# Replacements in a nanobody directed at a DUF2977 domain-containing protein

Target, a DUF2977 domain-containing protein from Bacillota (possibly a single domain of it): MQVLLNEQGFVLSFAFIGNMPDAIDAPEPADPMHFAEHYSAYKLIDGQLTFDAEQDKALQNDALLDDLRVRRERECFSVINRGQLWYDNLSAAQRTELQVWYAAWLAVTDTLVVPEWPEWIT

Starting nanobody (VHH): QVQLVESGGGLVQAGGSLRLSCAASGFTISSHNMAWYRQAPGKEREWVAAIHSLGGLTKYADSVKGRFTISRDNAKNTVYLQMNSLKPEDTAVYYCYVYLRGAYWGQGTQVTVSA

This is the structural model for those sequences.
Amino acid sequence: MQVLLNEQGFVLSFAFIGNMPDAIDAPEPADPMHFAEHYSAYKLIDGQLTFDAEQDKALQNDALLDDLRVRRERECFSVINRGQLWYDNLSAAQRTELQVWYAAWLAVTDTLVVPEWPEWIT
Amino acid sequence: QVQLVESGGGLVQAGGSLRLSCAASGFTISSHNMAWYRQAPGKEREWVAAIHSLGGLTKYADSVKGRFTISRDNAKNTVYLQMNSLKPEDTAVYYCYVYLRGAYWGQGTQVTVSA
């Protein structure tokens, strides 16, 4: 089979049949189904595709954080990026609450906490 | 109806340990990120620890990192906070938190750490 590796030696992509540019030859892994599901956590060590469980956990954790970033884009940044006319109609109390809410969303990947929606944001 | 009930607080000497529990009802904790907050007298409520709904991803405030451990038991619909090496500055009311379609807080449990 052929594999394409990143700078750290982890598998980026693979082909059982065919030729990929810049790919190298590698023997088939002992568990091809596990490899197909987790290939980005495999590294070529001494000519063998070796599973790195710590890398797999890190990749899974990164994916969970990315889901929160996507939600922040949809729910927070869409509100914050409203025009000046919207901002001009906010009270001082509403602007203060908005700043707290925004700061909480900026921290969401550090806290895992989705902040409480202000009741007045529609 | 969503409800969070904290328990396990009390009086403990510095260096001691406590385990807080947050029993959830009206939703399943396996679908939501859960967090612990605390509020000391005369201070604002502060975030302490959180656990992701999926997998074992946990986060901690720097002031408690290495001393506190958040965990969950999905079968009991309960979140835990194991607090070790307690200090007087950990004295606060501890609150469980979840965000569903709105924010939900428990009533809190008092933790008092004596010198």

The site comprised target helix residues N61, L64, L65, D110 and T111 and a loop running from L112 to E116. Binder A50, H52, L57 and K59 surrounded target L112, while binder N33 and W47 hydrogen-bonded to the target backbone at L112 and T111, respectively. Numbering is sequential along each chain and follows no antibody scheme.

All structures and changes in binding were predicted by computation, and none was confirmed experimentally. Each step was compared with the running best, initially the starting nanobody.

## Step 1: Y99K

Binder Y99 in CDR3, which lay against target E116, was replaced by lysine. Predicted affinity was essentially unchanged, and tyrosine was kept. The lysine ran alongside target V114, P115 and E116, but formed no salt bridge with the glutamate.

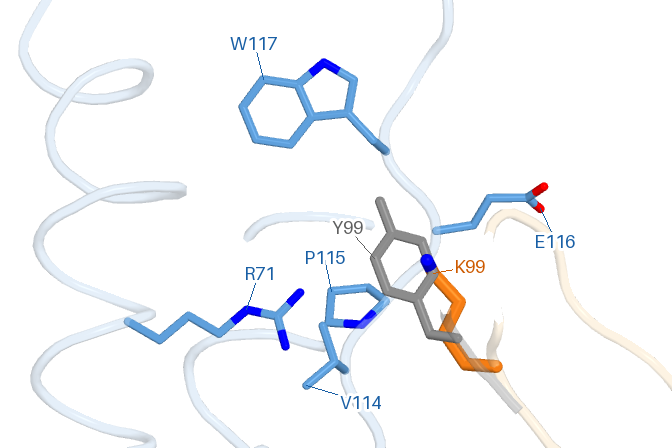
Y99K near target R71 and V114 to W117, with the old side chain gray, the new one orange and target residues blue. Throughout, dashed lines are the polar contacts of just the one model drawn; the description keeps to bonds found in a majority of the models.

## Step 2: Y97H

Histidine replaced CDR3 residue Y97, which contacted target V113. The calculation disfavored the change, and it was dropped. No reliable pose emerged; the smaller, more polar ring may have covered the hydrophobic valine less well.

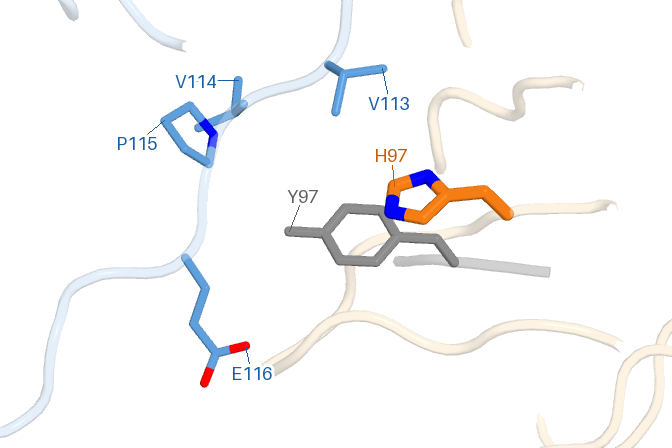
Y97H beside target V113, V114, P115 and E116.

## Step 3: K59S

Binder K59 in CDR2, resting against target D110 and L112, became serine. Predicted affinity decreased sharply, so lysine stayed. The variant could not be placed with confidence. Serine presumably lacked both the reach to cover the leucine and a charge to complement the aspartate.

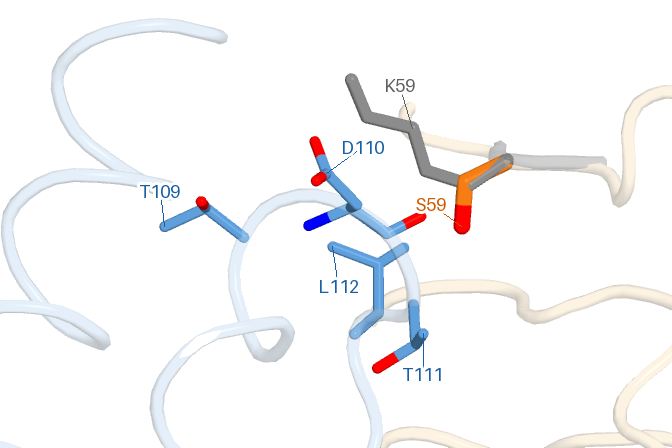
K59S laid onto the earlier pose, with target T109, D110, T111 and L112.

## Step 4: L54E/G102R

CDR2 residue L54, touching target L64, became glutamate, and CDR3 residue G102, which had no steady contact, became arginine. The pair was predicted to bind more tightly and became the running best. Binder E54 still met target L64, and R102 reached target E116, where a positive charge may have helped. Neither replacement was tested alone.

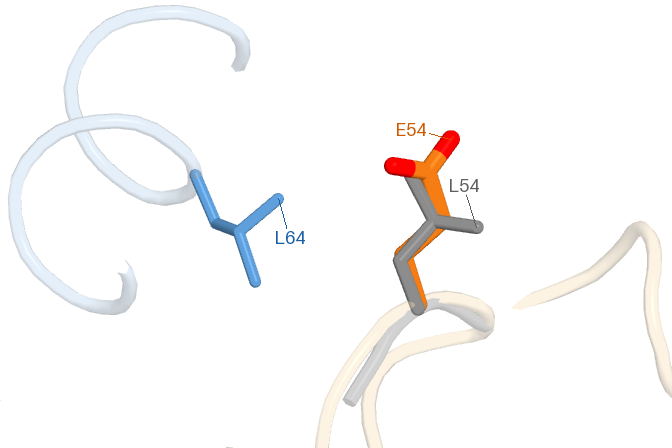
L54E next to target L64.

## Step 5: H52Y

Tyrosine was substituted for CDR2 residue H52, which touched target L64 and L112. This was strongly disfavored by the calculation and was discarded. With no dependable pose to inspect, one possible reason was that the larger ring did not fit against the two leucines.

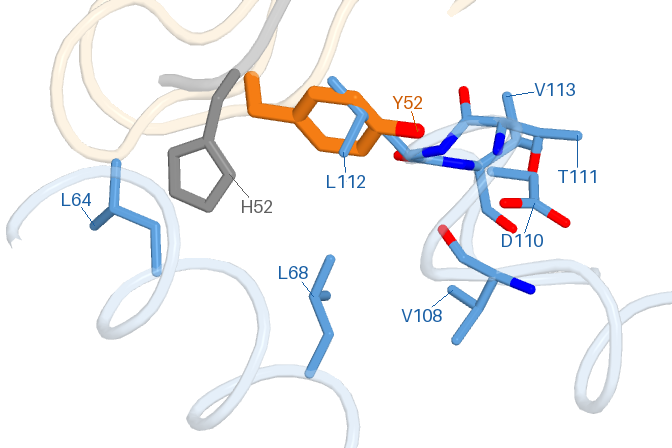
H52Y laid onto the earlier pose, among target L64, L68, V108 and D110 to V113.

## Step 6: L57F/Y99H

CDR2 residue L57, nestled among target N61, L64, L65 and L112, became phenylalanine. Binder Y99, which in the running best touched target V114, P115 and E116 and hydrogen-bonded to the W117 backbone, became histidine. The variant was predicted to bind more weakly and was not kept.

The pose shifted: F57 retained the leucine's partners, while H99 met target V100, A104 and P115. Binder N33 gained packing against target L112 and V113, as did binder Y37 against T111. However, binder W47 lost its hydrogen bond to target T111, H52 left L112, and A103 left E116. These losses may have outweighed the gains, but could not be assigned to either replacement.

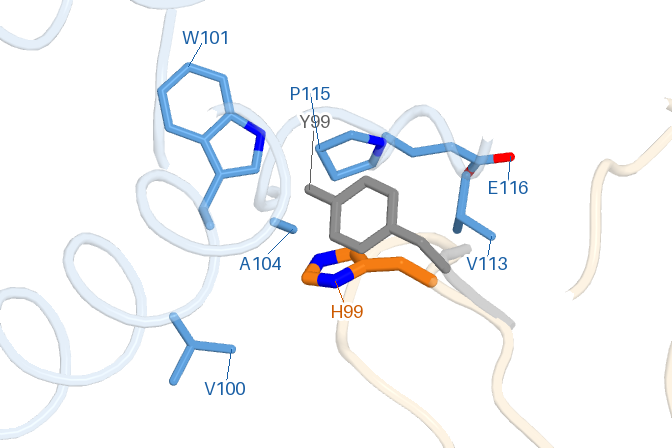
Y99H with the old binder laid onto the new pose, near target V100, W101, A104, V113, P115 and E116.

## Step 7: A103D

Binder A103 in CDR3, adjoining target E116, was changed to aspartate. The replacement was predicted to diminish binding greatly and was rejected. No confident model of the complex resulted, although repulsion between neighboring carboxylates was a likely cause.

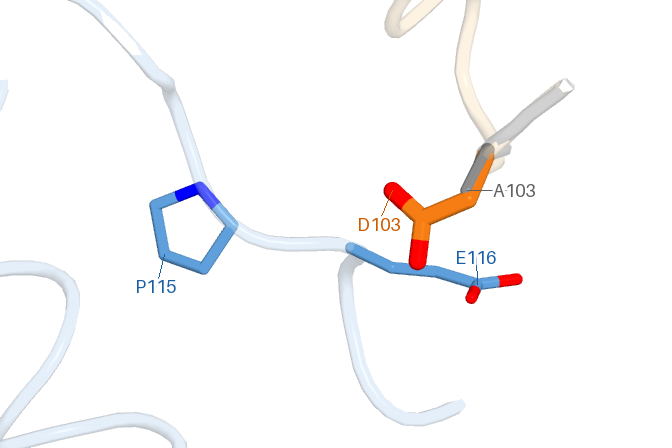
A103D laid onto the earlier pose, beside target P115 and E116.

## Step 8: A50V

Valine took the place of CDR2 residue A50, which sat against target L112. Predicted affinity decreased steeply, and alanine was retained. The binding geometry became uncertain, perhaps because the branched side chain intruded on the space occupied by the target leucine.

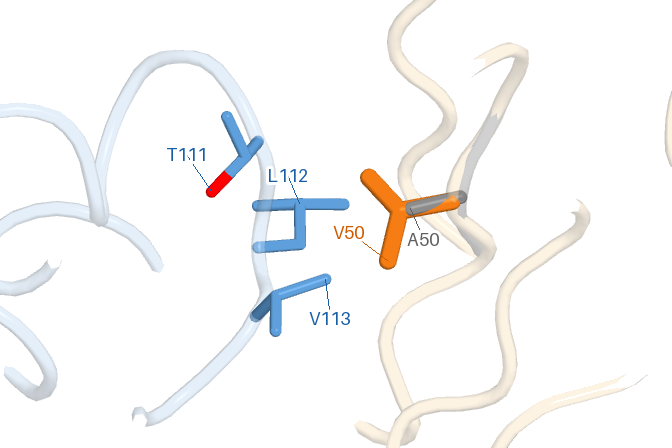
A50V laid onto the earlier pose, with target T111, L112 and V113.

## Step 9: L57Q

Binder L57, in contact with target N61, L64, L65 and L112, became glutamine. The variant was predicted to bind far more weakly and was set aside. It had no trustworthy pose; a polar amide was probably a poor match for this leucine-rich patch.

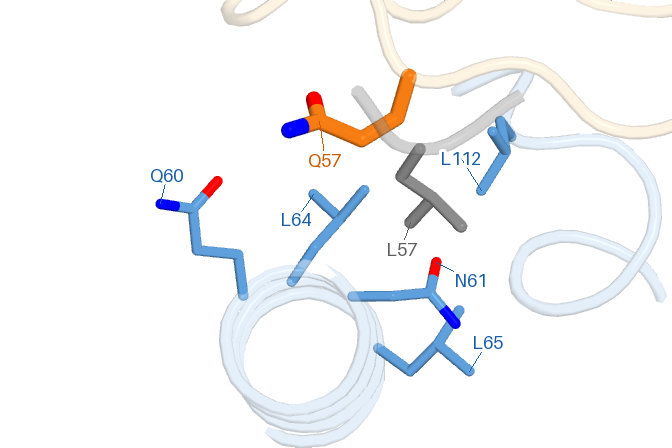
L57Q among target Q60, N61, L64, L65 and L112.

## Step 10: I51Y

CDR2 residue I51, which only grazed target L112, was replaced by tyrosine. The calculation heavily disfavored this variant, leaving the running best unchanged. No reliable complex was obtained, and so marginal a contact did not explain the loss.

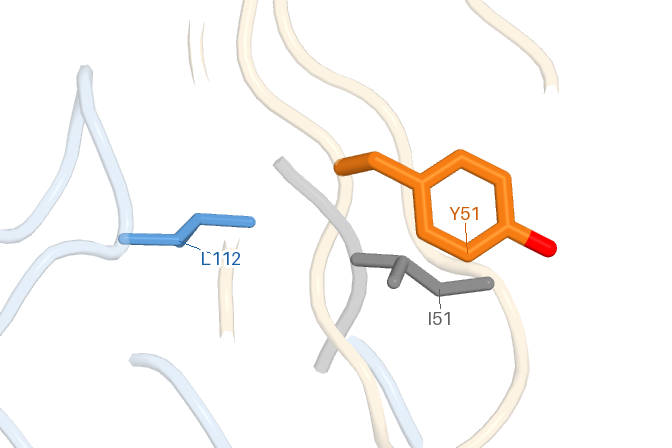
I51Y near target L112.

## Step 11: I51G

The same binder isoleucine, at the fringe of target L112, was next changed to glycine. Predicted affinity again decreased greatly, and I51 stayed. This pose was also unresolved. Losses with both a bulky ring and no side chain suggested that I51 supported CDR2 by packing within the nanobody.

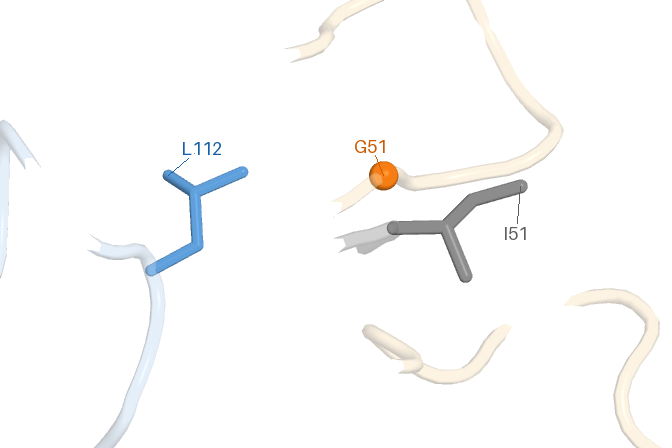
I51G near target L112.

## Step 12: A103S

Serine replaced binder A103, which abutted target E116. The change was predicted to boost binding and was carried forward alongside L54E/G102R. S103 hydrogen-bonded to target E116, while binder Y99 lost contact with target P115. A small, neutral hydrogen-bond donor apparently suited the carboxylate where a negative charge had not.

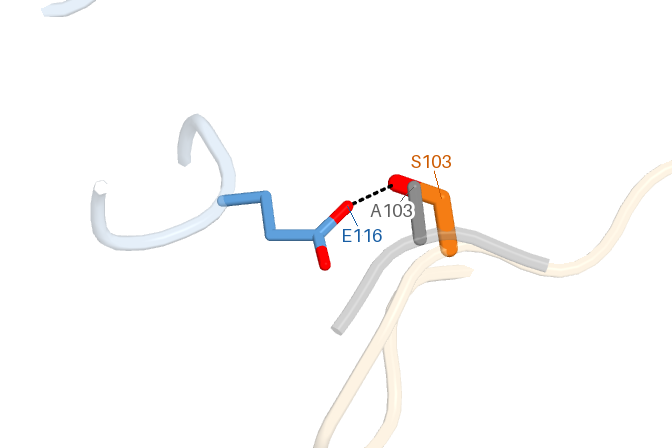
A103S beside target E116.

## Step 13: I29V

CDR1 residue I29, which made no persistent target contact, was shortened to valine. The calculation showed no clear preference, and isoleucine remained. Valine likewise stayed off the target, consistent with a position outside the interface.

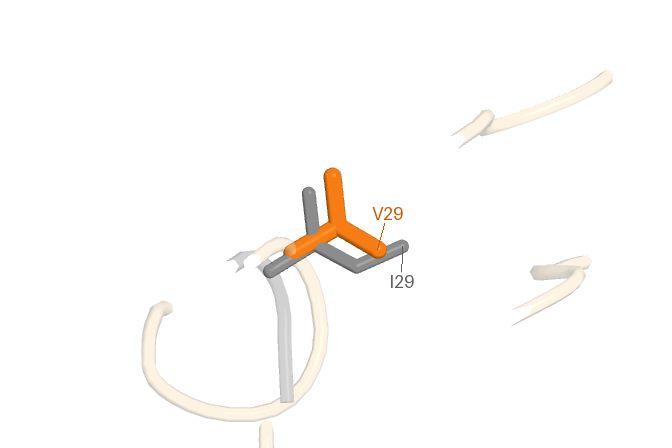
I29V, with no target residue close enough to be drawn.

## Step 14: A35V/L57M

CDR1 residue A35, just brushing target V113, became valine, while binder L57, against target N61, L64, L65 and L112, became methionine. Together they were predicted to diminish binding, and neither was adopted. V35 packed against target V113, M57 kept the leucine's partners, and binder Y99 regained target P115. These contacts did not account for the decrease; crowding by valine or the flexibility of methionine may have contributed.

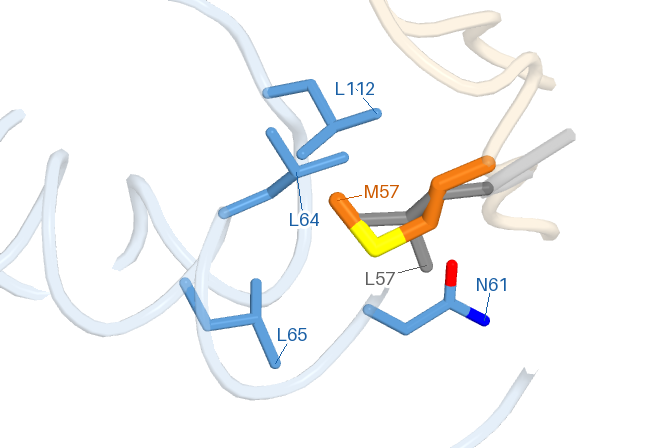
L57M among target N61, L64, L65 and L112.

## Step 15: H52N

Binder H52, lying against target L64 and L112, was exchanged for asparagine. Much weaker binding was predicted, so histidine was kept. No convincing pose was found. Taken with H52Y, this suggested that the leucines required something close to the size and shape of the imidazole ring.

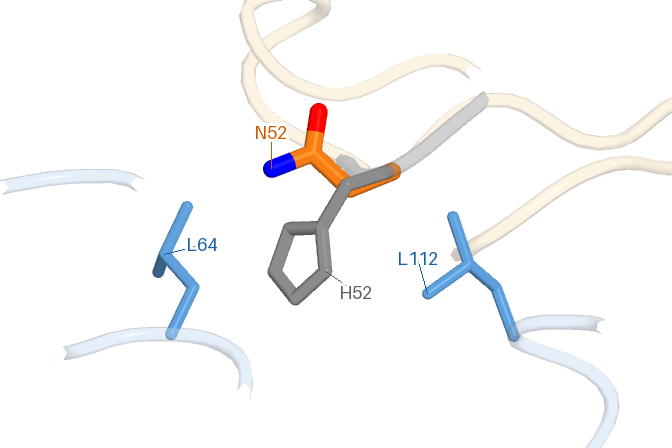
H52N with target L64 and L112.

## Step 16: Y99V

Binder Y99, now touching target V114 and E116, became valine. Predicted affinity increased, and the variant became the running best. V99 contacted only target E116, while binder W47 gained a contact with target D110. The compact side chain may have let the nanobody seat better, whereas the long lysine tried earlier had brought no gain.

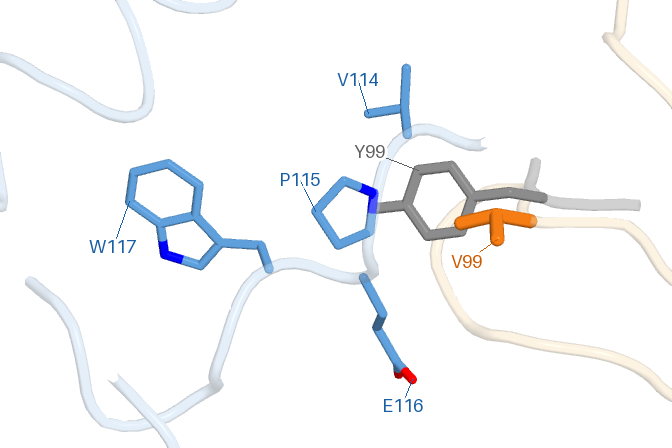
Y99V beside target V114, P115, E116 and W117.

## Step 17: I51V/T58R

CDR2 residues I51 and T58, both only lightly touching target L112, became valine and arginine. Predicted binding stayed about level, and the pair was not retained. Both new residues remained marginal to that leucine. Valine, unlike tyrosine or glycine, plausibly preserved the internal packing of isoleucine.

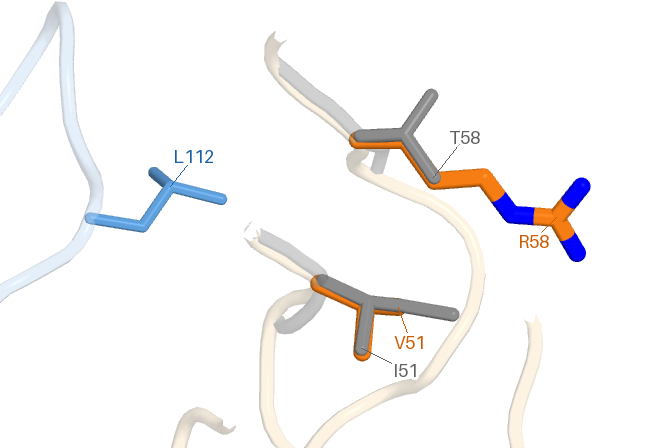
I51V/T58R near target L112.

## Step 18: E54R/G56D

Binder E54, against target L64, became arginine, and CDR2 residue G56, with no stable contact, became aspartate. The calculation neither favored nor disfavored the pair, so the running best stood. D56 formed a salt bridge with target K57, but R54 scarcely reached target L64 and binder W47 lost its contact with target D110. The gain and losses may have offset one another.

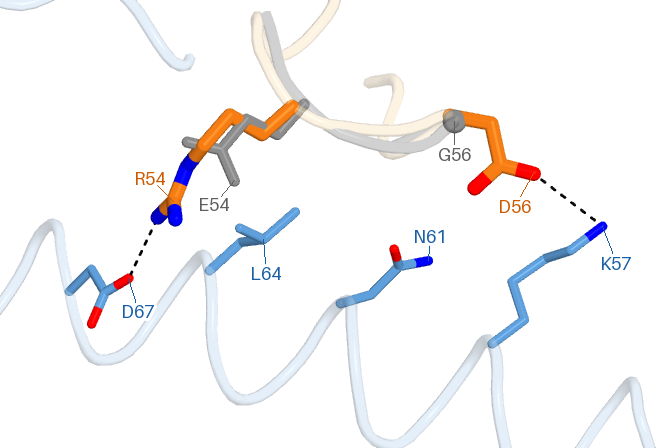
E54R/G56D with target K57, N61, L64 and D67.

## Final design: L54E/Y99V/G102R/A103S

The best design overall was: QVQLVESGGGLVQAGGSLRLSCAASGFTISSHNMAWYRQAPGKEREWVAAIHSEGGLTKYADSVKGRFTISRDNAKNTVYLQMNSLKPEDTAVYYCYVVLRRSYWGQGTQVTVSA

It was predicted to bind far more tightly than the starting nanobody, with moderate confidence in the modelled interface.

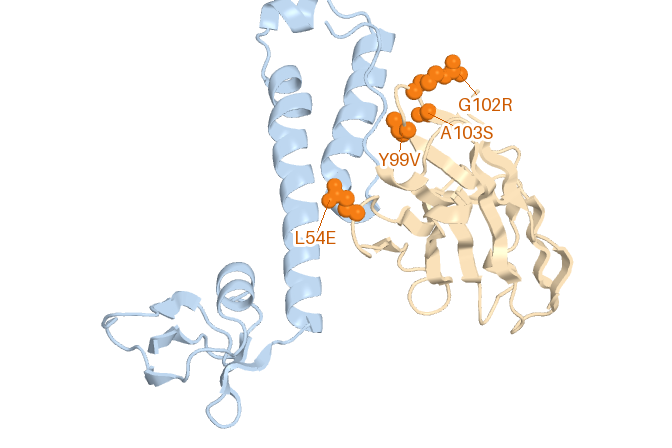
The final complex, with the target pale blue, the binder pale orange and the L54E/Y99V/G102R/A103S side chains as orange spheres.

## What the predictions favored

The predictions favored a closely fitted CDR2 over target L64, L65 and L112: a small alanine at binder position 50, histidine at 52, hydrophobic leucine at 57, and a long, positive lysine at 59 beside target D110. Binder I51 appeared to support this surface, with a branched aliphatic side chain preferred. Binder N33 and W47 supplied hydrogen bonds to the target backbone but were never varied.

In CDR3, the calculation favored tyrosine at 97 against target V113, with compact valine at 99 and hydrogen-bonding serine at 103 against target E116. The benefit of binder E54 and R102 was shown only for the pair, and R102 was not among the final contacts.

The changes to avoid, according to the predictions, were added bulk at binder position 50, tyrosine or glycine at 51, tyrosine or asparagine at 52, a polar amide at 57, truncation at 59, histidine at 97, and a negative charge at 103 facing target E116.